Designing a nanobody against an archaeal 8-oxo-dGTP diphosphatase

The site on this enzyme poses a mixed chemical problem. Its strands place greasy side chains beside acidic and polar ones, with helices and a loop bearing tryptophan and proline nearby. A binder has to cover nonpolar surface while repaying any polar group it strips of water.

Target sequence: MNFGSFIKSYPEKYLGKLFSKIFWPPPTVAVLAHGENDDVLALELDGSYRLPGGFMDEDEDLKEAARREVKEETGFEVEITQLLDVEQNGSGGPEIFFEAEVVRGDKDGSWEGKPEFIDKEEIKEKVWELKHSHIHEYLFPDD

Starting nanobody: DVQLQASGGGSVQAGGSLRLSCVASQNVSSFFVLGWYRQVPGSQRERVALIVYDKIDYAGSVEGRFTISRDNAKNSIYLQMNNLKPEDSAVYYCRAARGNDYWGQGTQVTVSS

Folding the sequences together gives this model.
């Protein structure tokens, strides 16, 4: 059965739902998670750093997505402490920035980057991916 | 190109209620972020309530007392504020975003003891 035949077998009302999901920019989350010494959990790949995060699943709420992405990418469990802001992600949709505290877990790296805790004073010295190049504004709002 | 007009502020006694309104010059269903923020002079602007697509998030200090909503037919978003406290006094700003951020001019809320 080809794609054209598949579409003809569905009522038109369901095709509208499918297209609206395809055309809306998907939301993403990013998590500014602190360890025991107020250091920052980040993912390092090829000398560049980013916050743990990614796309929301369709049926998740915002905080569920944030906790899941941190666990999947770093091996750590976090407690979400606040929503910091909502900005535009690279796909043109919203990116929701959360602040969190690491509560348990062990490092569990992935192909997307090596988990690392960065001393808060060293944040400005690291090379961040463009979409996260401004995270120091959340850490040092008075600067 | 997008204009937001906030209204509905005023003075109330503690325990009272207010309903803020924000009318957009374009269809509110075209924005993926809608929300309310507030600011006291000398402080940073604080997030109060957001709608991100169909998900709603409240600041902890207002959860259970405030309700954000939208009316697509009237191109409006609302903030119903119940059981108001003196610490809720601020200028309230509405926000709409879809790639660019747009902000209303603000509406003053003053809650007296």
């Amino acid at each position: 059965m080809n794609f054209g035949s598949f579409i003809k077998s569905y009522p038109e009302k369901y095709l509208g739902k499918l297209f609206s999901k395809i055309f809306w920019p998907p939301p993403t989350v990013a998590v500014l998670a602190h360890g025991e010494n107020d250091d920052v959990l980040a993912l390092e790949l090829d000398g560049s750093y980013r916050l743990p995060g990614g796309f929301m699943d369709e049926d998740e709420d915002l905080k569920e997505a944030a906790r899941r992405e941190v666990k999947e990418e770093t091996g750590f469990e976090v407690e979400i402490t606040q929503l910091l802001d909502v900005e535009q992600n690279g796909s043109g949709g919203p990116e929701i920035f959360f602040e969190a505290e690491v509560v348990r877990g062990d490092k569990d790296g992935s192909w997307e980057g090596k988990p690392e805790f960065i001393d808060k004073e060293e944040i400005k010295e690291k090379v961040w991916e463009l979409k996260h190049s401004h995270i120091h504004e959340y850490l040092f709002p008075d600067d | 190109d997008v204009q937001l007009q906030a209204s509905g502020g005023g003075s109330v006694q503690a325990g009272g209620s207010l309903r803020l309104s924000c009318v957009a010059s374009q269809n509110v269903s075209s924005f993926f972020v809608l929300g309310w923020y507030r600011q006291v002079p000398g402080s940073q602007r604080e997030r109060v309530a957001l709608i991100v697509y169909d998900k709603i998030d409240y600041a902890g200090s207002v959860e259970g007392r405030f309700t954000i909503s939208r009316d697509n037919a009237k191109n409006s978003i609302y903030l119903q504020m119940n059981n108001l406290k003196p610490e809720d006094s601020a200028v309230y700003y509405c926000r709409a975003a879809r790639g660019n951020d747009y902000w209303g001019q603000g509406t003053q809320v003053t809650v007296s003891s």

Residues are numbered sequentially along each chain, without an antibody numbering scheme. None of these binders has been made or assayed, so every structure and outcome is a computed prediction. Each trial alters the parent sequence, meaning the best design so far.

Trial 1. Problem: The binder's R95, in CDR3, forms a salt bridge with target D85 and a hydrogen bond to the backbone of V86. What does R95→Y do? Solution: The variant comes out far behind in the prediction, with no reliable placement on the target. Tyrosine can donate a hydrogen bond, but it probably cannot replace a long, positive side chain that serves both a carboxylate and the backbone.

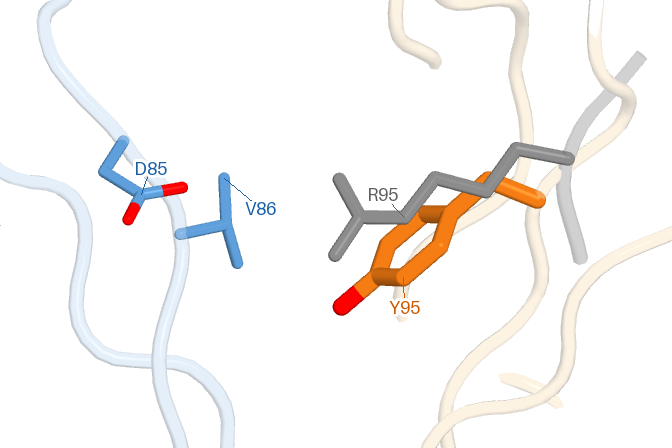
R95→Y near target D85 and V86, with the old side chain gray, the new one orange and target residues blue. These views use one predicted model apiece and draw its polar contacts as dashes; only those that persist from model to model count as bonds in the text.

Trial 2. Problem: In CDR2, binder Y53 rests against target W24, P25, P27 and P94 and hydrogen bonds to the P25 backbone. What happens when Y53→F accompanies R95→S, at the position paired with target D85? Solution: By the model, this variant is much less likely to bind, and its position is uncertain. Losing the arginine could suffice, given trial 1, but the missing tyrosine hydroxyl may also contribute.

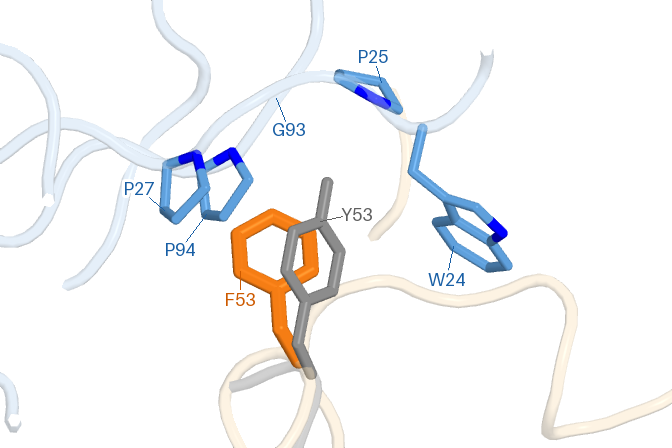
Y53→F laid onto the earlier design's pose, with target W24, P25, P27, G93 and P94.

Trial 3. Problem: How does Y53→K fare alone, replacing the binder ring that lies against the target's tryptophan and prolines? Solution: It falls far behind in the prediction and finds no convincing pose. A flat aromatic face suits proline rings, whereas lysine presumably offers less packing and brings a charge to a largely nonpolar patch.

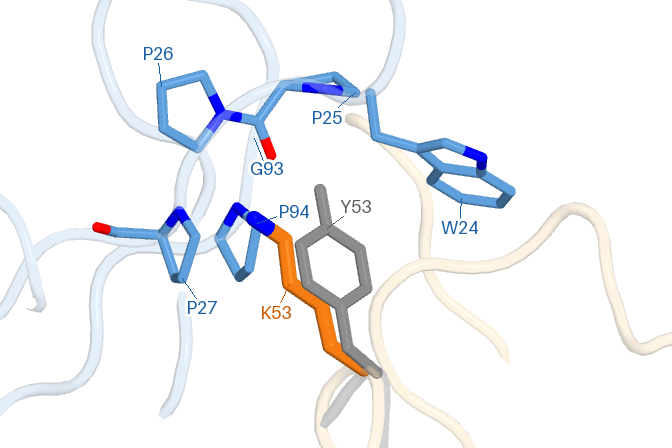
Y53→K laid onto the earlier design's pose, with target W24, P25, P26, P27, G93 and P94.

Trial 4. Problem: Binder D57, also in CDR2, touches target L83. What follows from D57→L? Solution: The model rates the variant less likely to bind and cannot place it with confidence. Pairing leucine with leucine sounds sensible, but a greasy neighbor evidently does not guarantee a fit. No contacts are available to explain the loss.

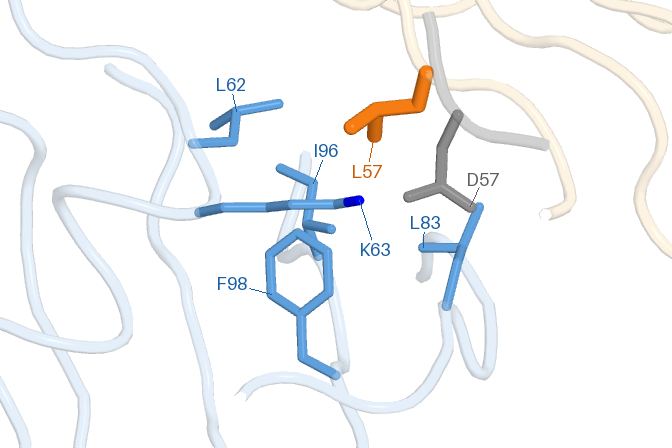
D57→L with target L62, K63, L83, I96 and F98.

Trial 5. Problem: Binder F32, in CDR1, lies against target G93 and P94, while binder D57 meets L83. What comes of F32→N together with D57→V? Solution: The pair comes out far behind in the prediction, without a dependable pose. One substitution removes an aromatic ring and the other a charge, and this trial cannot divide the blame.

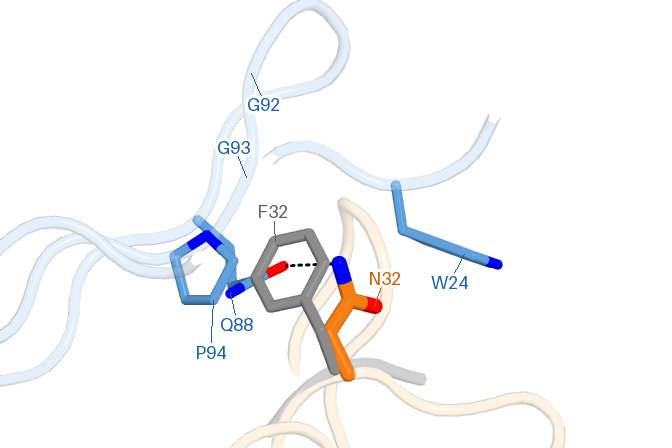
F32→N with target W24, Q88, G92, G93 and P94.

Trial 6. Problem: Binder A97, in CDR3, has no lasting contact with the target. What if A97→L joins F32→N, which replaces the ring beside target G93 and P94? Solution: This variant comes out ahead in the prediction and becomes the parent sequence. N32 touches target W24, Q88 and P94 and hydrogen bonds to Q88, while L97 leans on E87 and Q88. Binder V33 also reaches P94, and Y53 reaches P26. Leucine plausibly fills space that alanine left empty, and asparagine supplies an amide partner for glutamine, but neither substitution is tested alone.

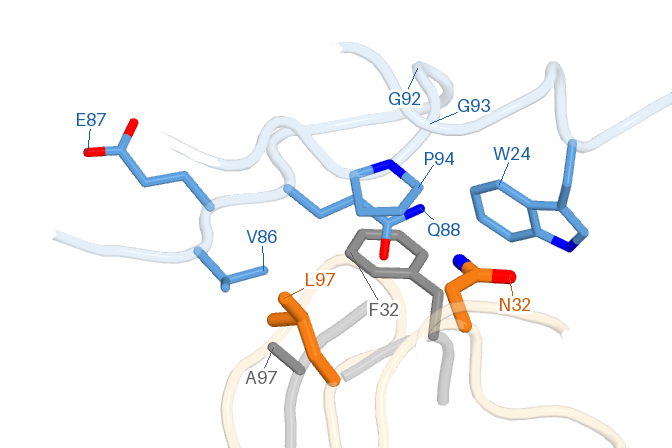
F32→N and A97→L with target W24, V86, E87, Q88, G92, G93 and P94.

Trial 7. Problem: In this parent sequence, binder K55 of CDR2 touches target M56. What is the effect of K55→I? Solution: The variant is more likely to bind, by the model, and the substitution is kept. The binder shifts, and I55 settles against target L62. Binder Y37 gains packing on D85, Q44 on E137 and L97 on P94, while Y53 leaves P26. A compact, nonpolar side chain probably suits L62 better than lysine does, though the repositioning may share the credit.

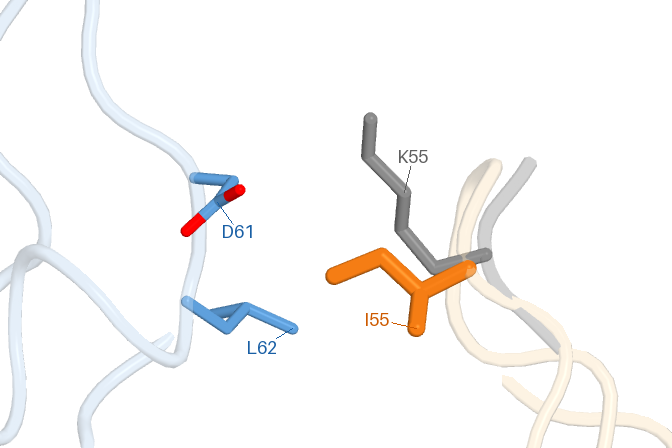
K55→I with target D61 and L62, the old binder laid onto the new pose.

Trial 8. Problem: Binder D57 still sits against target L83. How does D57→V fare alone in this setting? Solution: It comes out about level in the prediction, so the parent sequence stays. V57 touches L83 just as aspartate did, suggesting that the charge is dispensable and that a greasier contact adds little. Both substitutions from trial 5 are thus tolerated here, a reminder that effects can depend on the surrounding sequence.

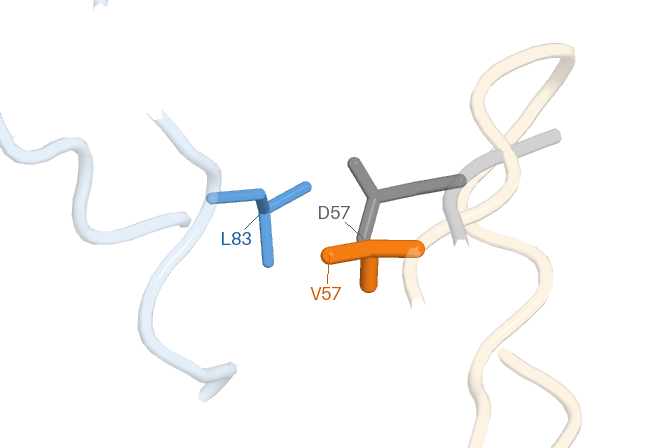
D57→V beside target L83.

Trial 9. Problem: Binder V52, in CDR2, now touches target I96, and its neighbor Y53 touches P27 and P94. What do V52→R and Y53→Q do together? Solution: Binding becomes much less likely, by the model, and no trustworthy pose emerges. Arginine would bring bulk and charge to a greasy surface, while glutamine gives up the ring against the prolines. Either could be responsible.

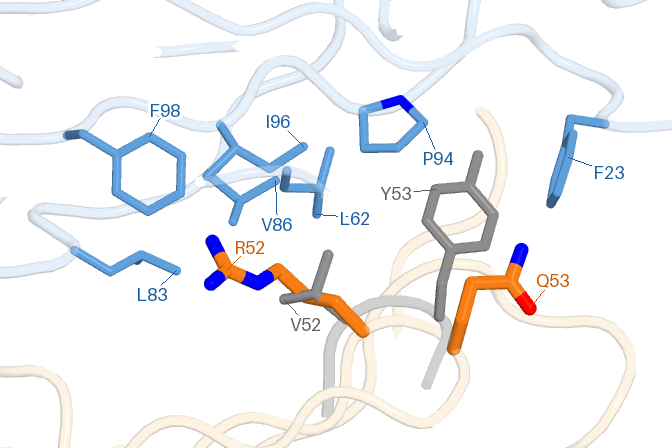
V52→R and Y53→Q laid onto the earlier design's pose, with target F23, L62, L83, V86, P94, I96 and F98.

Trial 10. Problem: What about D57→S, at the binder position that touches target L83? Solution: Serine comes out ahead in the prediction and is carried forward. S57 hydrogen bonds to the backbone of L83, and binder I55 now packs against that same leucine. A small hydroxyl side chain seems able to satisfy the backbone while leaving room for its neighbor, a combination that neither aspartate nor valine shows.

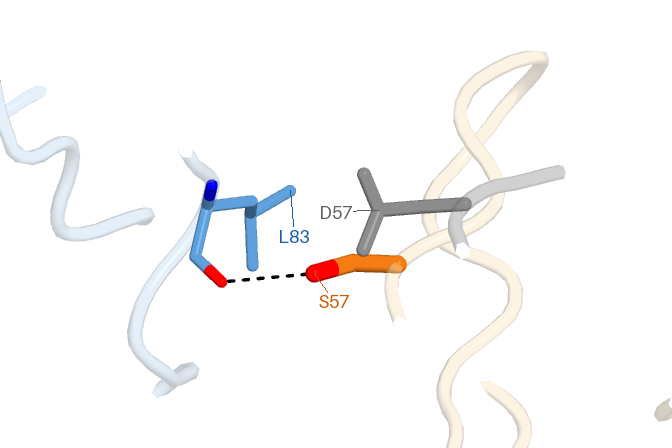
D57→S beside target L83.

Trial 11. Problem: Binder V33, in CDR1, rests on target V86, and binder S57 bonds to the L83 backbone. What results from V33→Q with S57→N? Solution: The prediction puts this pair far behind, with no settled placement. Glutamine would disrupt a nonpolar contact between valines, and asparagine may fit less well than serine. Their separate effects remain unknown.

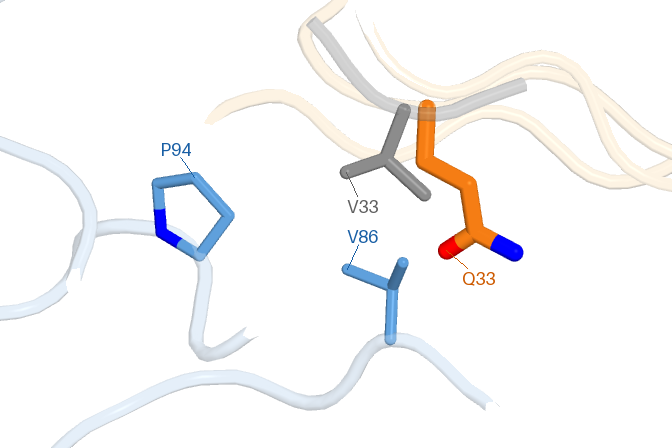
V33→Q with target V86 and P94.

Trial 12. Problem: Binder V52 now nestles among target L83, V86 and I96. What does V52→F do there? Solution: By the model, it is far less likely to bind. F52 keeps V86 and I96 but trades L83 for L62, and the binder moves. Its framework residue R47 loses both packing and a backbone hydrogen bond with target Y138, and its Y53 loses P27. The ring appears too large for this spot, disturbing contacts well beyond its own.

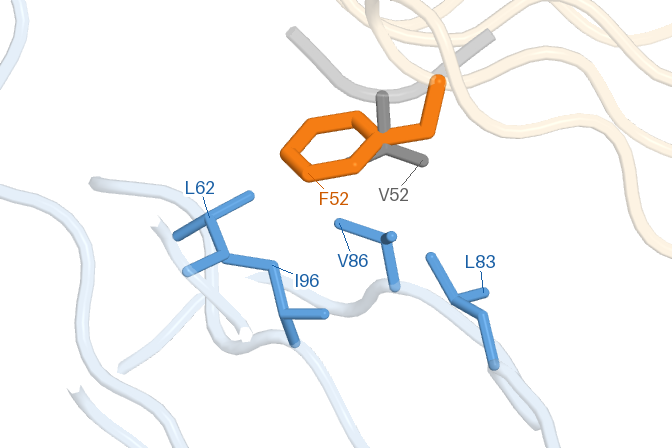
V52→F with target L62, L83, V86 and I96.

Trial 13. Problem: Binder Y53 lies against target P27, L62 and P94, and binder S57 bonds to the L83 backbone. How do Y53→F and S57→D fare together? Solution: They land far behind in the prediction. F53 keeps P27 and L62 but loses P94, and D57 touches L83 without the hydrogen bond. Binder R47 gains packing on target D85 but loses its bond to Q82, I55 leaves L83, and the R95 salt bridge with D85 disappears. Undoing trial 10 probably explains part of the loss, so the cost of phenylalanine alone is unresolved.

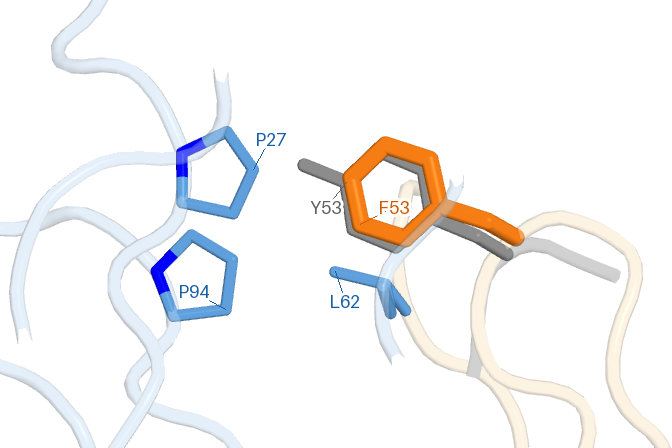
Y53→F with target P27, L62 and P94.

Trial 14. Problem: Binder R95 holds target D85 and the V86 backbone. What happens with R95→M, another long, flexible side chain? Solution: The model finds binding much less likely. M95 makes no persistent target contact, binder R47 loses its hydrogen bond to the L83 backbone and its bond with Y138, and binder L97 leaves Q88. Taken with the tyrosine and serine variants, this suggests that arginine's charged, hydrogen-bonding tip anchors the surrounding interface.

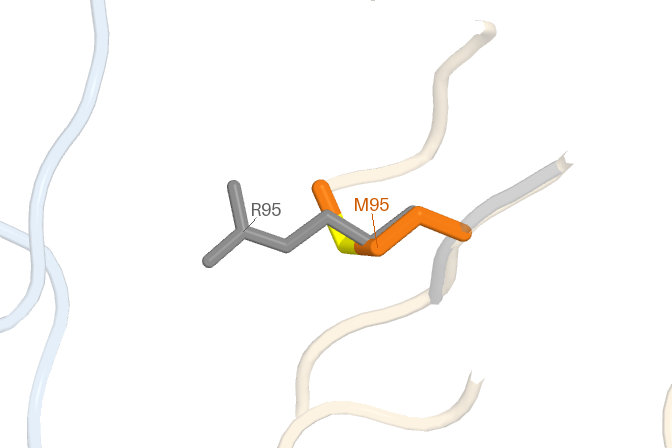
R95→M with the old binder laid onto the new pose and no target residue near enough to draw.

Trial 15. Problem: Binder S57 hydrogen bonds to the backbone of target L83. What is the effect of S57→K? Solution: Lysine comes out well behind in the prediction, a large loss. K57 keeps the backbone bond, packs on L83 and adds a bond to target Q82. However, binder R47 loses its bonds to Q82 and the L83 backbone, and binder Y37 loses packing on D85. Lysine probably competes with R47 for the same partners, so a residue can gain contacts while the interface suffers.

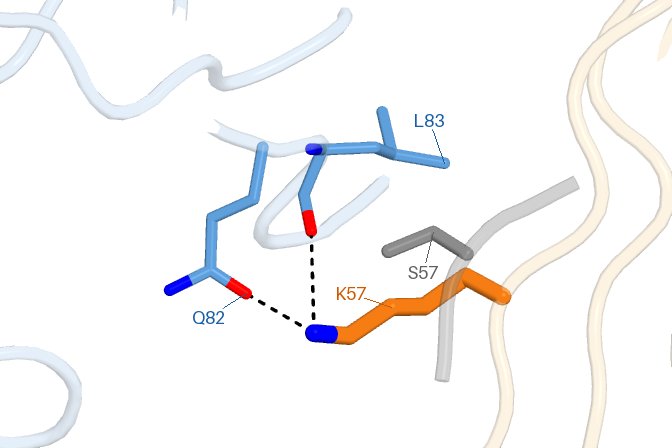
S57→K with target Q82 and L83.

The best design overall is that of trial 10, carrying F32→N, A97→L, K55→I and D57→S. It comes out far ahead of the starting nanobody in the prediction, with a confidently modelled interface.

Final sequence: DVQLQASGGGSVQAGGSLRLSCVASQNVSSFNVLGWYRQVPGSQRERVALIVYDIISYAGSVEGRFTISRDNAKNSIYLQMNNLKPEDSAVYYCRALRGNDYWGQGTQVTVSS

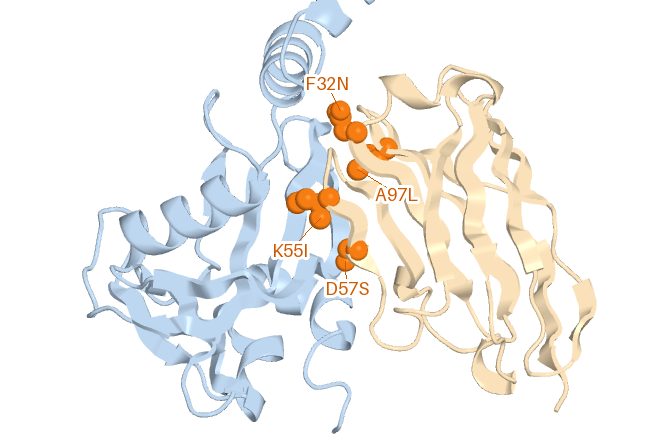
The whole final complex, with the target pale blue, the binder pale orange and side chains that differ from the start as orange spheres.

What does this target want from a binder? Along its strand from Q82 to Q88, the predictions favor well-placed polar partners. These are arginine at binder position 95 for D85 and the V86 backbone, and a small serine at 57 for the L83 backbone. Framework residues Y37 and R47, never varied here, add bonds along the same strand.

For the nonpolar surface, the predictions favor moderate size: valine at binder position 52 among target L83, V86 and I96, and isoleucine at 55 against L62, K63, L83 and F98. Tyrosine remains the choice at 53, against target P27, L62 and P94, as does valine at 33, against V86, though the latter is only changed in a pair. Leucine at 97 covers target Q88 and P94 and is favored together with N32, which has no steady contact in the final model.

The predictions argue against removing the binder's arginine at 95, forcing a large ring into 52, putting lysine at 53, or placing leucine or lysine at 57.